The binder covers a patch of the sulfur carrier protein CysO from Chloroflexota where several strands meet a short helix and the C-terminal tail. Nonpolar side chains make up much of this surface, with charged ones alongside.

Target sequence: MAKVRLAPVLRSFAGGSKIVNAQGDTLGALLTNLYQSYPSLKEQIQPEQELSRFVNVYVDDQDVRYLQGLETPVSESATVTLLPAMAGGR

The starting design is a 72-residue minibinder that lays two helices against the patch: SMAAKAARAKRIRTFRGVVLARMRRNERALAYLRPRLGGPNGEETARAIKAIEDFQGDLQELVDDADRRLRQ

Computed backbone of the complex, before any changes:
């Protein structure tokens, strides 16, 4: 199982856990598996089909926006890190 | 191999640099907000400062973790 590291602002949606486990061969599959255990995280990370613009996702320290997005391969030894993006938006 | 180890270290350092850059941006935001605590939007300003300080805590943990992984 891959490890999913949660920023503190996201931990309340996963029972306070800093790191949780999830399964999936791609980021998209892994996130779908994660939401089965923690449905509230979906609203924060992926409220629609695409990743929220208010969260950055890294697979083994690489931003998935510069990889294959939700299709990015995830190994069993991978660490996925979820960081809130700061709202700059104005 | 030595090349794979070097590539991994470079990825960790690059990620660490991204996190540090975000921390510096957050420090600038705090420098702007902190003097305004006594102003007309004091409660809103206090909430924004707390949120940014919590985020700085997250980012510091990632820097510390990157530093630990680079030592291994």
């Amino acid at each position: 199982m891959a490890k999913v590291r949660l920023a503190p602002v996201l931990r309340s949606f996963a029972g306070g856990s800093k790191i949780v486990n999830a399964q999936g061969d791609t980021l998209g599959a892994l996130l779908t598996n994660l939401y089965q255990s923690y449905p509230s995280l979906k609203e924060q990370i992926q409220p629609e089909q695409e990743l929220s613009r208010f969260v950055n996702v890294y697979v083994d320290d690489q931003d998935v926006r510069y990889l294959q997005g939700l299709e990015t391969p995830v190994s069993e030894s991978a660490t996925v890190t979820l960081l809130p993006a700061m709202a700059g938006g104005r | 191999s030595m090349a794979a180890k070097a590539a991994r270290a470079k990825r960790i350092r690059t990620f660490r640099g991204v996190v540090l850059a975000r921390m510096r941006r957050n420090e600038r935001a705090l420098a702007y907000l902190r003097p305004r605590l006594g102003g007309p939007n004091g409660e809103e300003t206090a909430r924004a400062i707390k949120a940014i300080e919590d985020f700085q805590g997250d980012l510091q943990e990632l820097v510390d973790d990157a530093d630990r992984r680079l030592r291994q």

Its first helix reaches the target's Y58, D61 and Q62, while its second meets a stretch that includes the target's R5, P8, L83 and P84. All structures here are predicted, and every effect on binding is computed from them rather than measured.

## Mutant 1: R11P/I12L/L62D

Before these edits, binder R11 rests on target Q62, I12 grazes target D61, and L62 lies against target L83. The modelled interaction gets weaker, so the starting design stays. No reliable binding pose emerges. Proline may disrupt the first helix and aspartate may suit a nonpolar contact poorly, but the three effects cannot be separated.

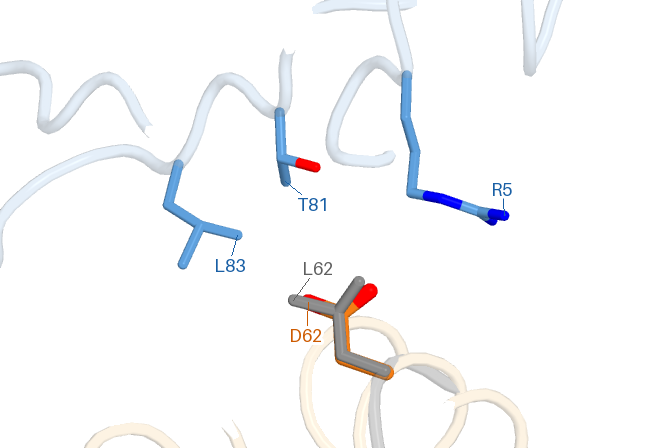
L62D is overlaid on the earlier pose near target R5, T81 and L83, with the old side chain gray, the new one orange and target residues blue. The close-ups each come from a single predicted structure, whose polar contacts are dashed; the discussion ignores those that don't recur across predictions.

## Mutant 2: F15N/D58V/R69H

Binder F15 sits against target Y58 and D61, D58 touches target P8, and R69 forms a salt bridge with target D61. Replacing all three comes out behind in the prediction, with no dependable pose. Losing an aromatic contact and a charge pair could matter, though no single edit can be blamed.

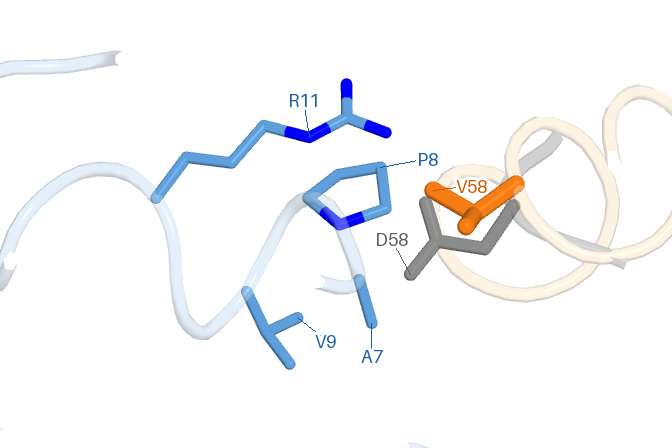
D58V is laid onto the earlier pose beside target A7, P8, V9 and R11.

## Mutant 3: L62S

This edit changes only the second-helix leucine that meets target L83. The mutant is predicted to bind more weakly, and its placement is uncertain. Serine is small and polar, so it probably cannot cover the nonpolar surface that leucine does.

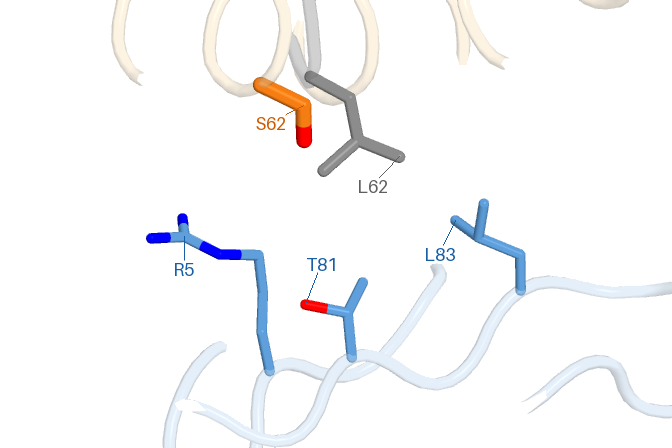
L62S appears with target R5, T81 and L83.

## Mutant 4: D58K

Here the charge is reversed on the second-helix residue resting on target P8. The edit is computed to be strongly unfavorable, and the complex has no trustworthy arrangement. Lysine may be too long for the site, or repelled by the target's nearby R11.

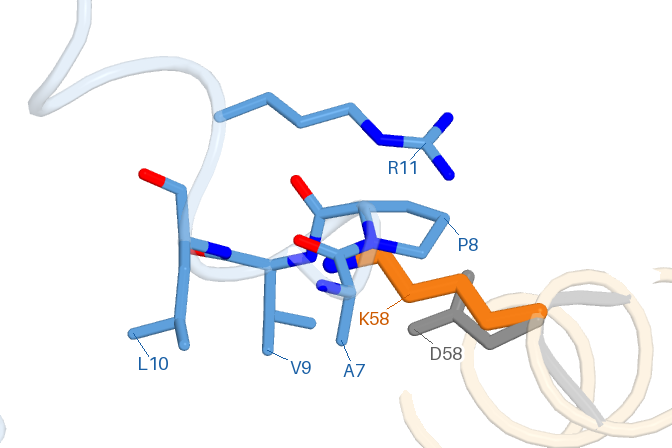
D58K is superimposed on the earlier pose near target P8 and R11.

## Mutant 5: R22Q

Binder R22, in the first helix, only brushes target N56, P84, A85 and M86. With glutamine there, the design is expected to be a weaker binder. Its pose is unresolved, but the loss suggests that positive charge or reach matters even at this light contact.

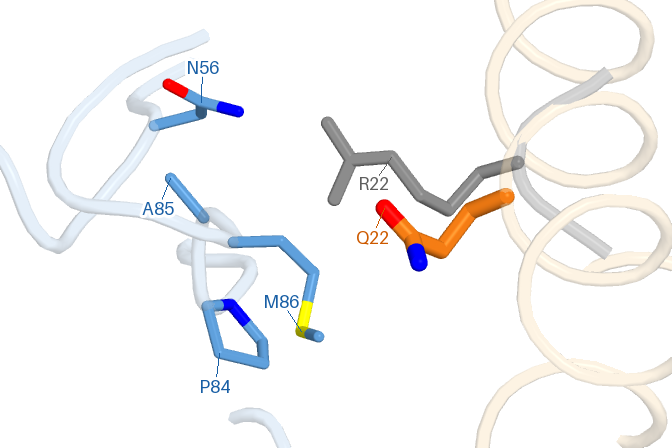
R22Q is shown among target N56, P84, A85 and M86.

## Mutant 6: I12K

Lysine replaces a first-helix isoleucine that just reaches target D61. The modelled interaction weakens. A new salt bridge might seem plausible, but there is no reliable pose to support one, and the original slight contact does not explain the result.

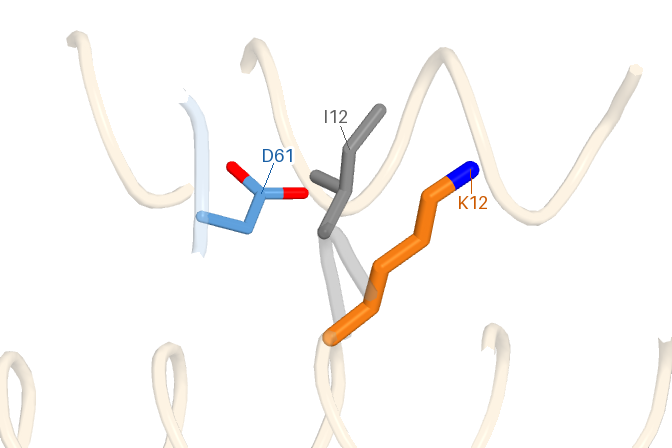
I12K is drawn beside target D61.

## Mutant 7: D58V

The valine edit from mutant 2 now appears alone, replacing the aspartate against target P8. It comes out far behind the starting design in the prediction, and cannot be placed with confidence. Valine branches close to the backbone and has no polar group, which may suit neither the helix nor this site. Why mutant 2 loses less is unexplained.

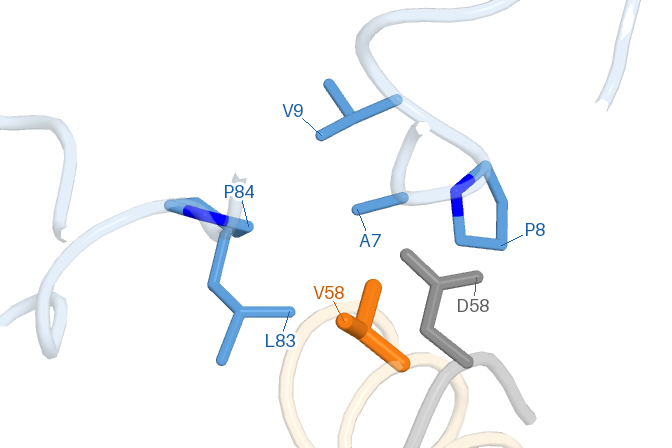
D58V appears with target A7, P8, V9, L83 and P84.

## Mutant 8: R22K

The arginine that skims target N56 and P84 through M86 becomes lysine, keeping its charge. This mutant is predicted to bind more tightly and becomes the best design so far. K22 donates a hydrogen bond to the backbone of target A85, and binder I52 gains a contact with target A87. Lysine's compact charged tip may reach the tail's backbone more neatly than arginine's broad one.

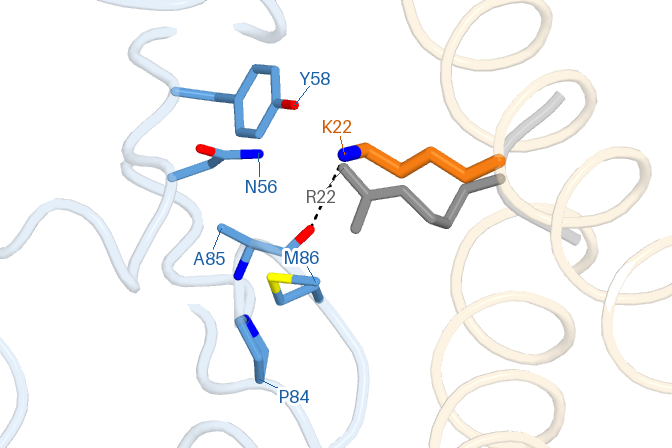
R22K is shown with target N56, Y58, P84, A85 and M86.

## Mutant 9: P35E

With R22K carried forward, this edit replaces a first-helix proline that has no lasting contact with the target. Predicted binding is essentially unchanged, and the edit is not kept. Glutamate finds no steady partner either, presumably because the position lies away from the interface.

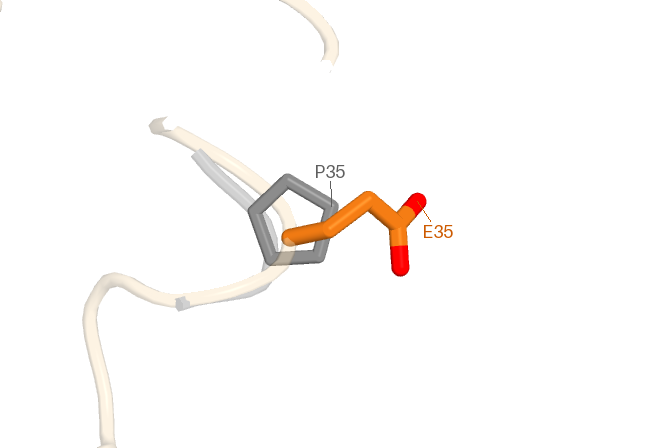
P35E is shown with the old binder laid onto the new pose and no target residue close enough to draw.

## Mutant 10: E61L

In the best design so far, E61 on the second helix forms salt bridges with target R5 and K18. Substituting leucine is computed to be unfavorable, and leaves the pose in doubt. A neutral side chain cannot pair with those positive charges, which likely accounts for the loss.

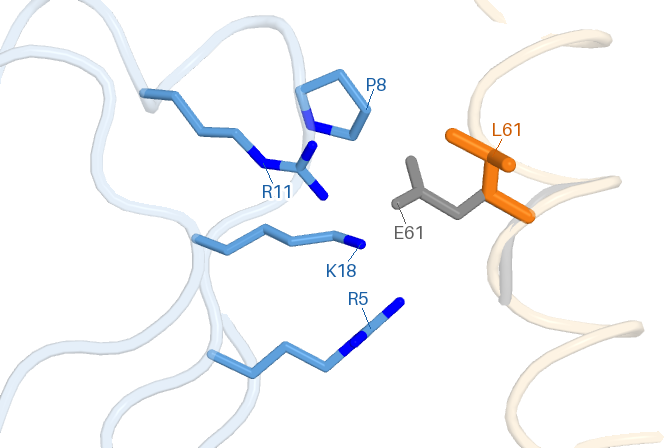
E61L is overlaid on the earlier pose near target R5, P8, R11 and K18.

## Mutant 11: R69A

Near the end of the second helix, R69 pairs with target D61. Trimming it to alanine weakens the modelled interaction, and no convincing pose remains. Alanine has neither the reach nor the charge for that salt bridge, so the pairing probably helps hold the binder in place.

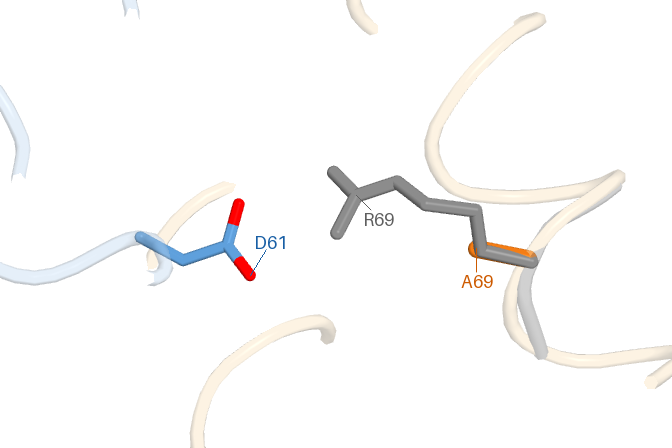
R69A is laid onto the earlier pose beside target D61.

## Mutant 12: K22D

Aspartate replaces the lysine that hydrogen-bonds to the backbone of target A85. The result is expected to be a much weaker binder, with no settled pose. Short and negative, aspartate cannot donate that bond and may repel backbone oxygens. Together with R22Q, this points to a preference for positive charge here.

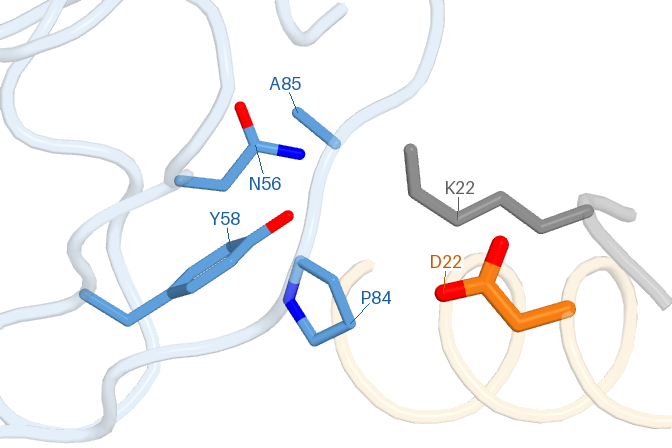
K22D appears with target N56, Y58, P84 and A85.

## Mutant 13: I52A/F55V/D58H

Three second-helix residues change: I52 touches target A87, F55 lies on target P84 and A87, and D58 meets target P8. The combination comes out far ahead in the prediction, and joins R22K in the best design so far.

A52 has no steady contact, and V55 keeps only target P84. H58, however, fits against target A7 and P8 and hydrogen-bonds to target R11 and the backbone of target L82. Binder L62 also picks up target T81. Histidine's ability to pack and hydrogen-bond at once is a plausible reason for the gain, but this mutant does not isolate it.

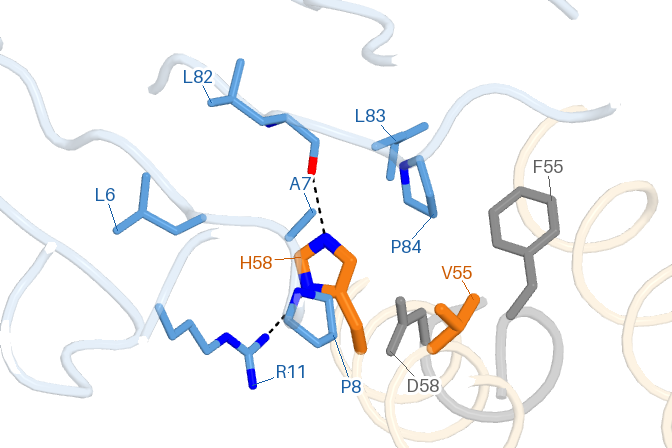
D58H and F55V are shown with target A7, P8, R11, L82 and P84.

## Mutant 14: V55F

This edit restores phenylalanine where valine touches only target P84. The modelled interaction gets stronger, making this the best design so far. The ring spreads across target L83, P84, M86 and A87. Elsewhere, H58 loses its bond to target L82, L62 leaves target T81, and binder R69 comes near the like-charged target R5. Broader nonpolar contact apparently outweighs these costs, suggesting that mutant 13 gains despite its valine.

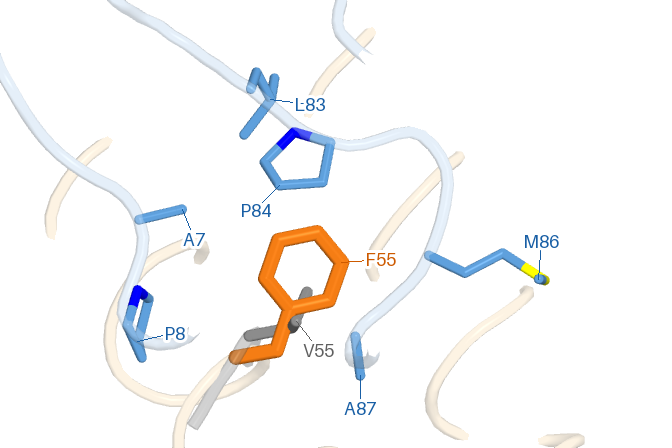
V55F is drawn with target L83, P84, M86 and A87.

## Mutant 15: F15A

Alanine replaces the first-helix phenylalanine lying against target Y58 and D61. The mutant is predicted to bind far more weakly, and has no reliable placement. A methyl group cannot fill the space of a ring, so F15 probably serves as an anchor for this helix.

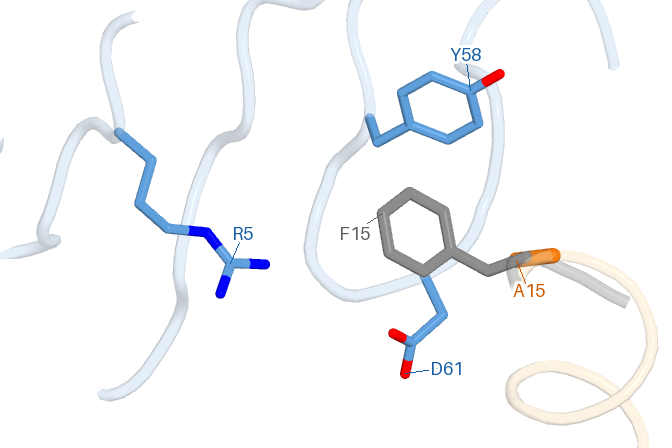
F15A is superimposed on the earlier pose near target R5, Y58 and D61.

## Mutant 16: D54E

Binder D54, on the second helix, touches target P8 in the best design so far. Lengthening it by one carbon leaves the modelled interaction about the same, so aspartate stays. Glutamate touches the same proline and carries the same charge, which may explain the tolerance.

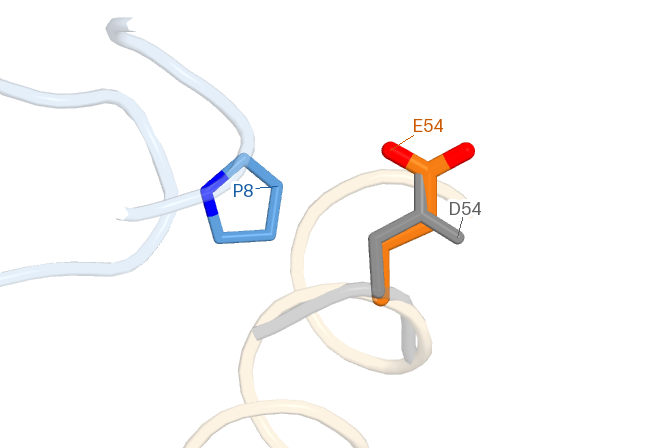
D54E is shown beside target P8.

## Mutant 17: H58I

Isoleucine replaces the histidine that contacts target A7 and P8 and hydrogen-bonds to target R11. The edit is computed to be highly unfavorable, and the pose becomes uncertain. Like valine, isoleucine is branched and its side chain cannot hydrogen-bond, so nonpolar bulk alone seems insufficient here.

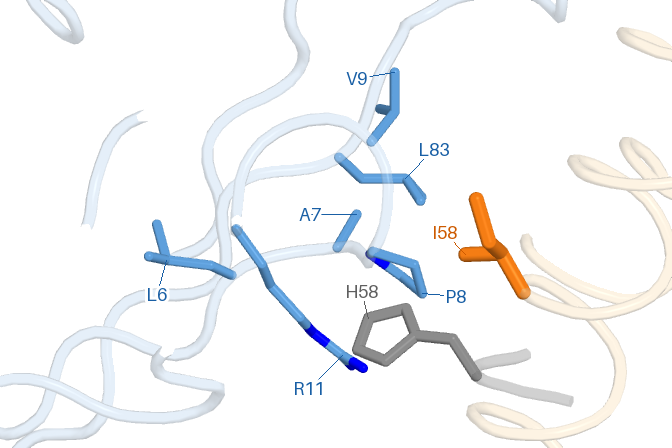
H58I appears with target A7, P8, R11 and L83.

## What the predictions favor

The best design overall is mutant 14, which carries R22K/I52A/D58H relative to the start. Its interface is confidently modelled, and it is predicted to bind far more tightly than the starting design.

Final sequence: SMAAKAARAKRIRTFRGVVLAKMRRNERALAYLRPRLGGPNGEETARAIKAAEDFQGHLQELVDDADRRLRQ

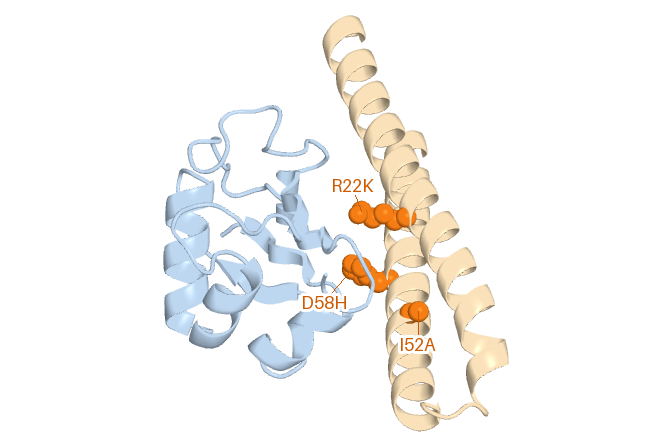
The whole final complex shows the target in pale blue and the binder in pale orange, with side chains that differ from the start as orange spheres.

The predictions favor a nonpolar core built from binder F15 against target Y58, F55 across target L83 and the tail, and L62, which ends up against target R5. Smaller replacements at each position weaken the modelled interaction.

At binder position 58, the favored residue among those tried is histidine, which both packs against target P8 and hydrogen-bonds to target R11. Position 22 favors lysine, which in the final complex touches target L83 and bonds to the backbone of target P84 rather than A85.

Complementary charges surround these contacts. Binder R69 pairs with target D61, and binder D65 with target R5, although D65 is never edited. Binder E61 is favored over leucine, even though its earlier salt bridges are not among the final contacts. Binder positions 35 and 54 accept glutamate with no predicted benefit.

The predictions argue against shrinking the binder's nonpolar anchors, removing the charge at 61 or 69, putting glutamine or aspartate at 22, and placing lysine, valine or isoleucine at 58.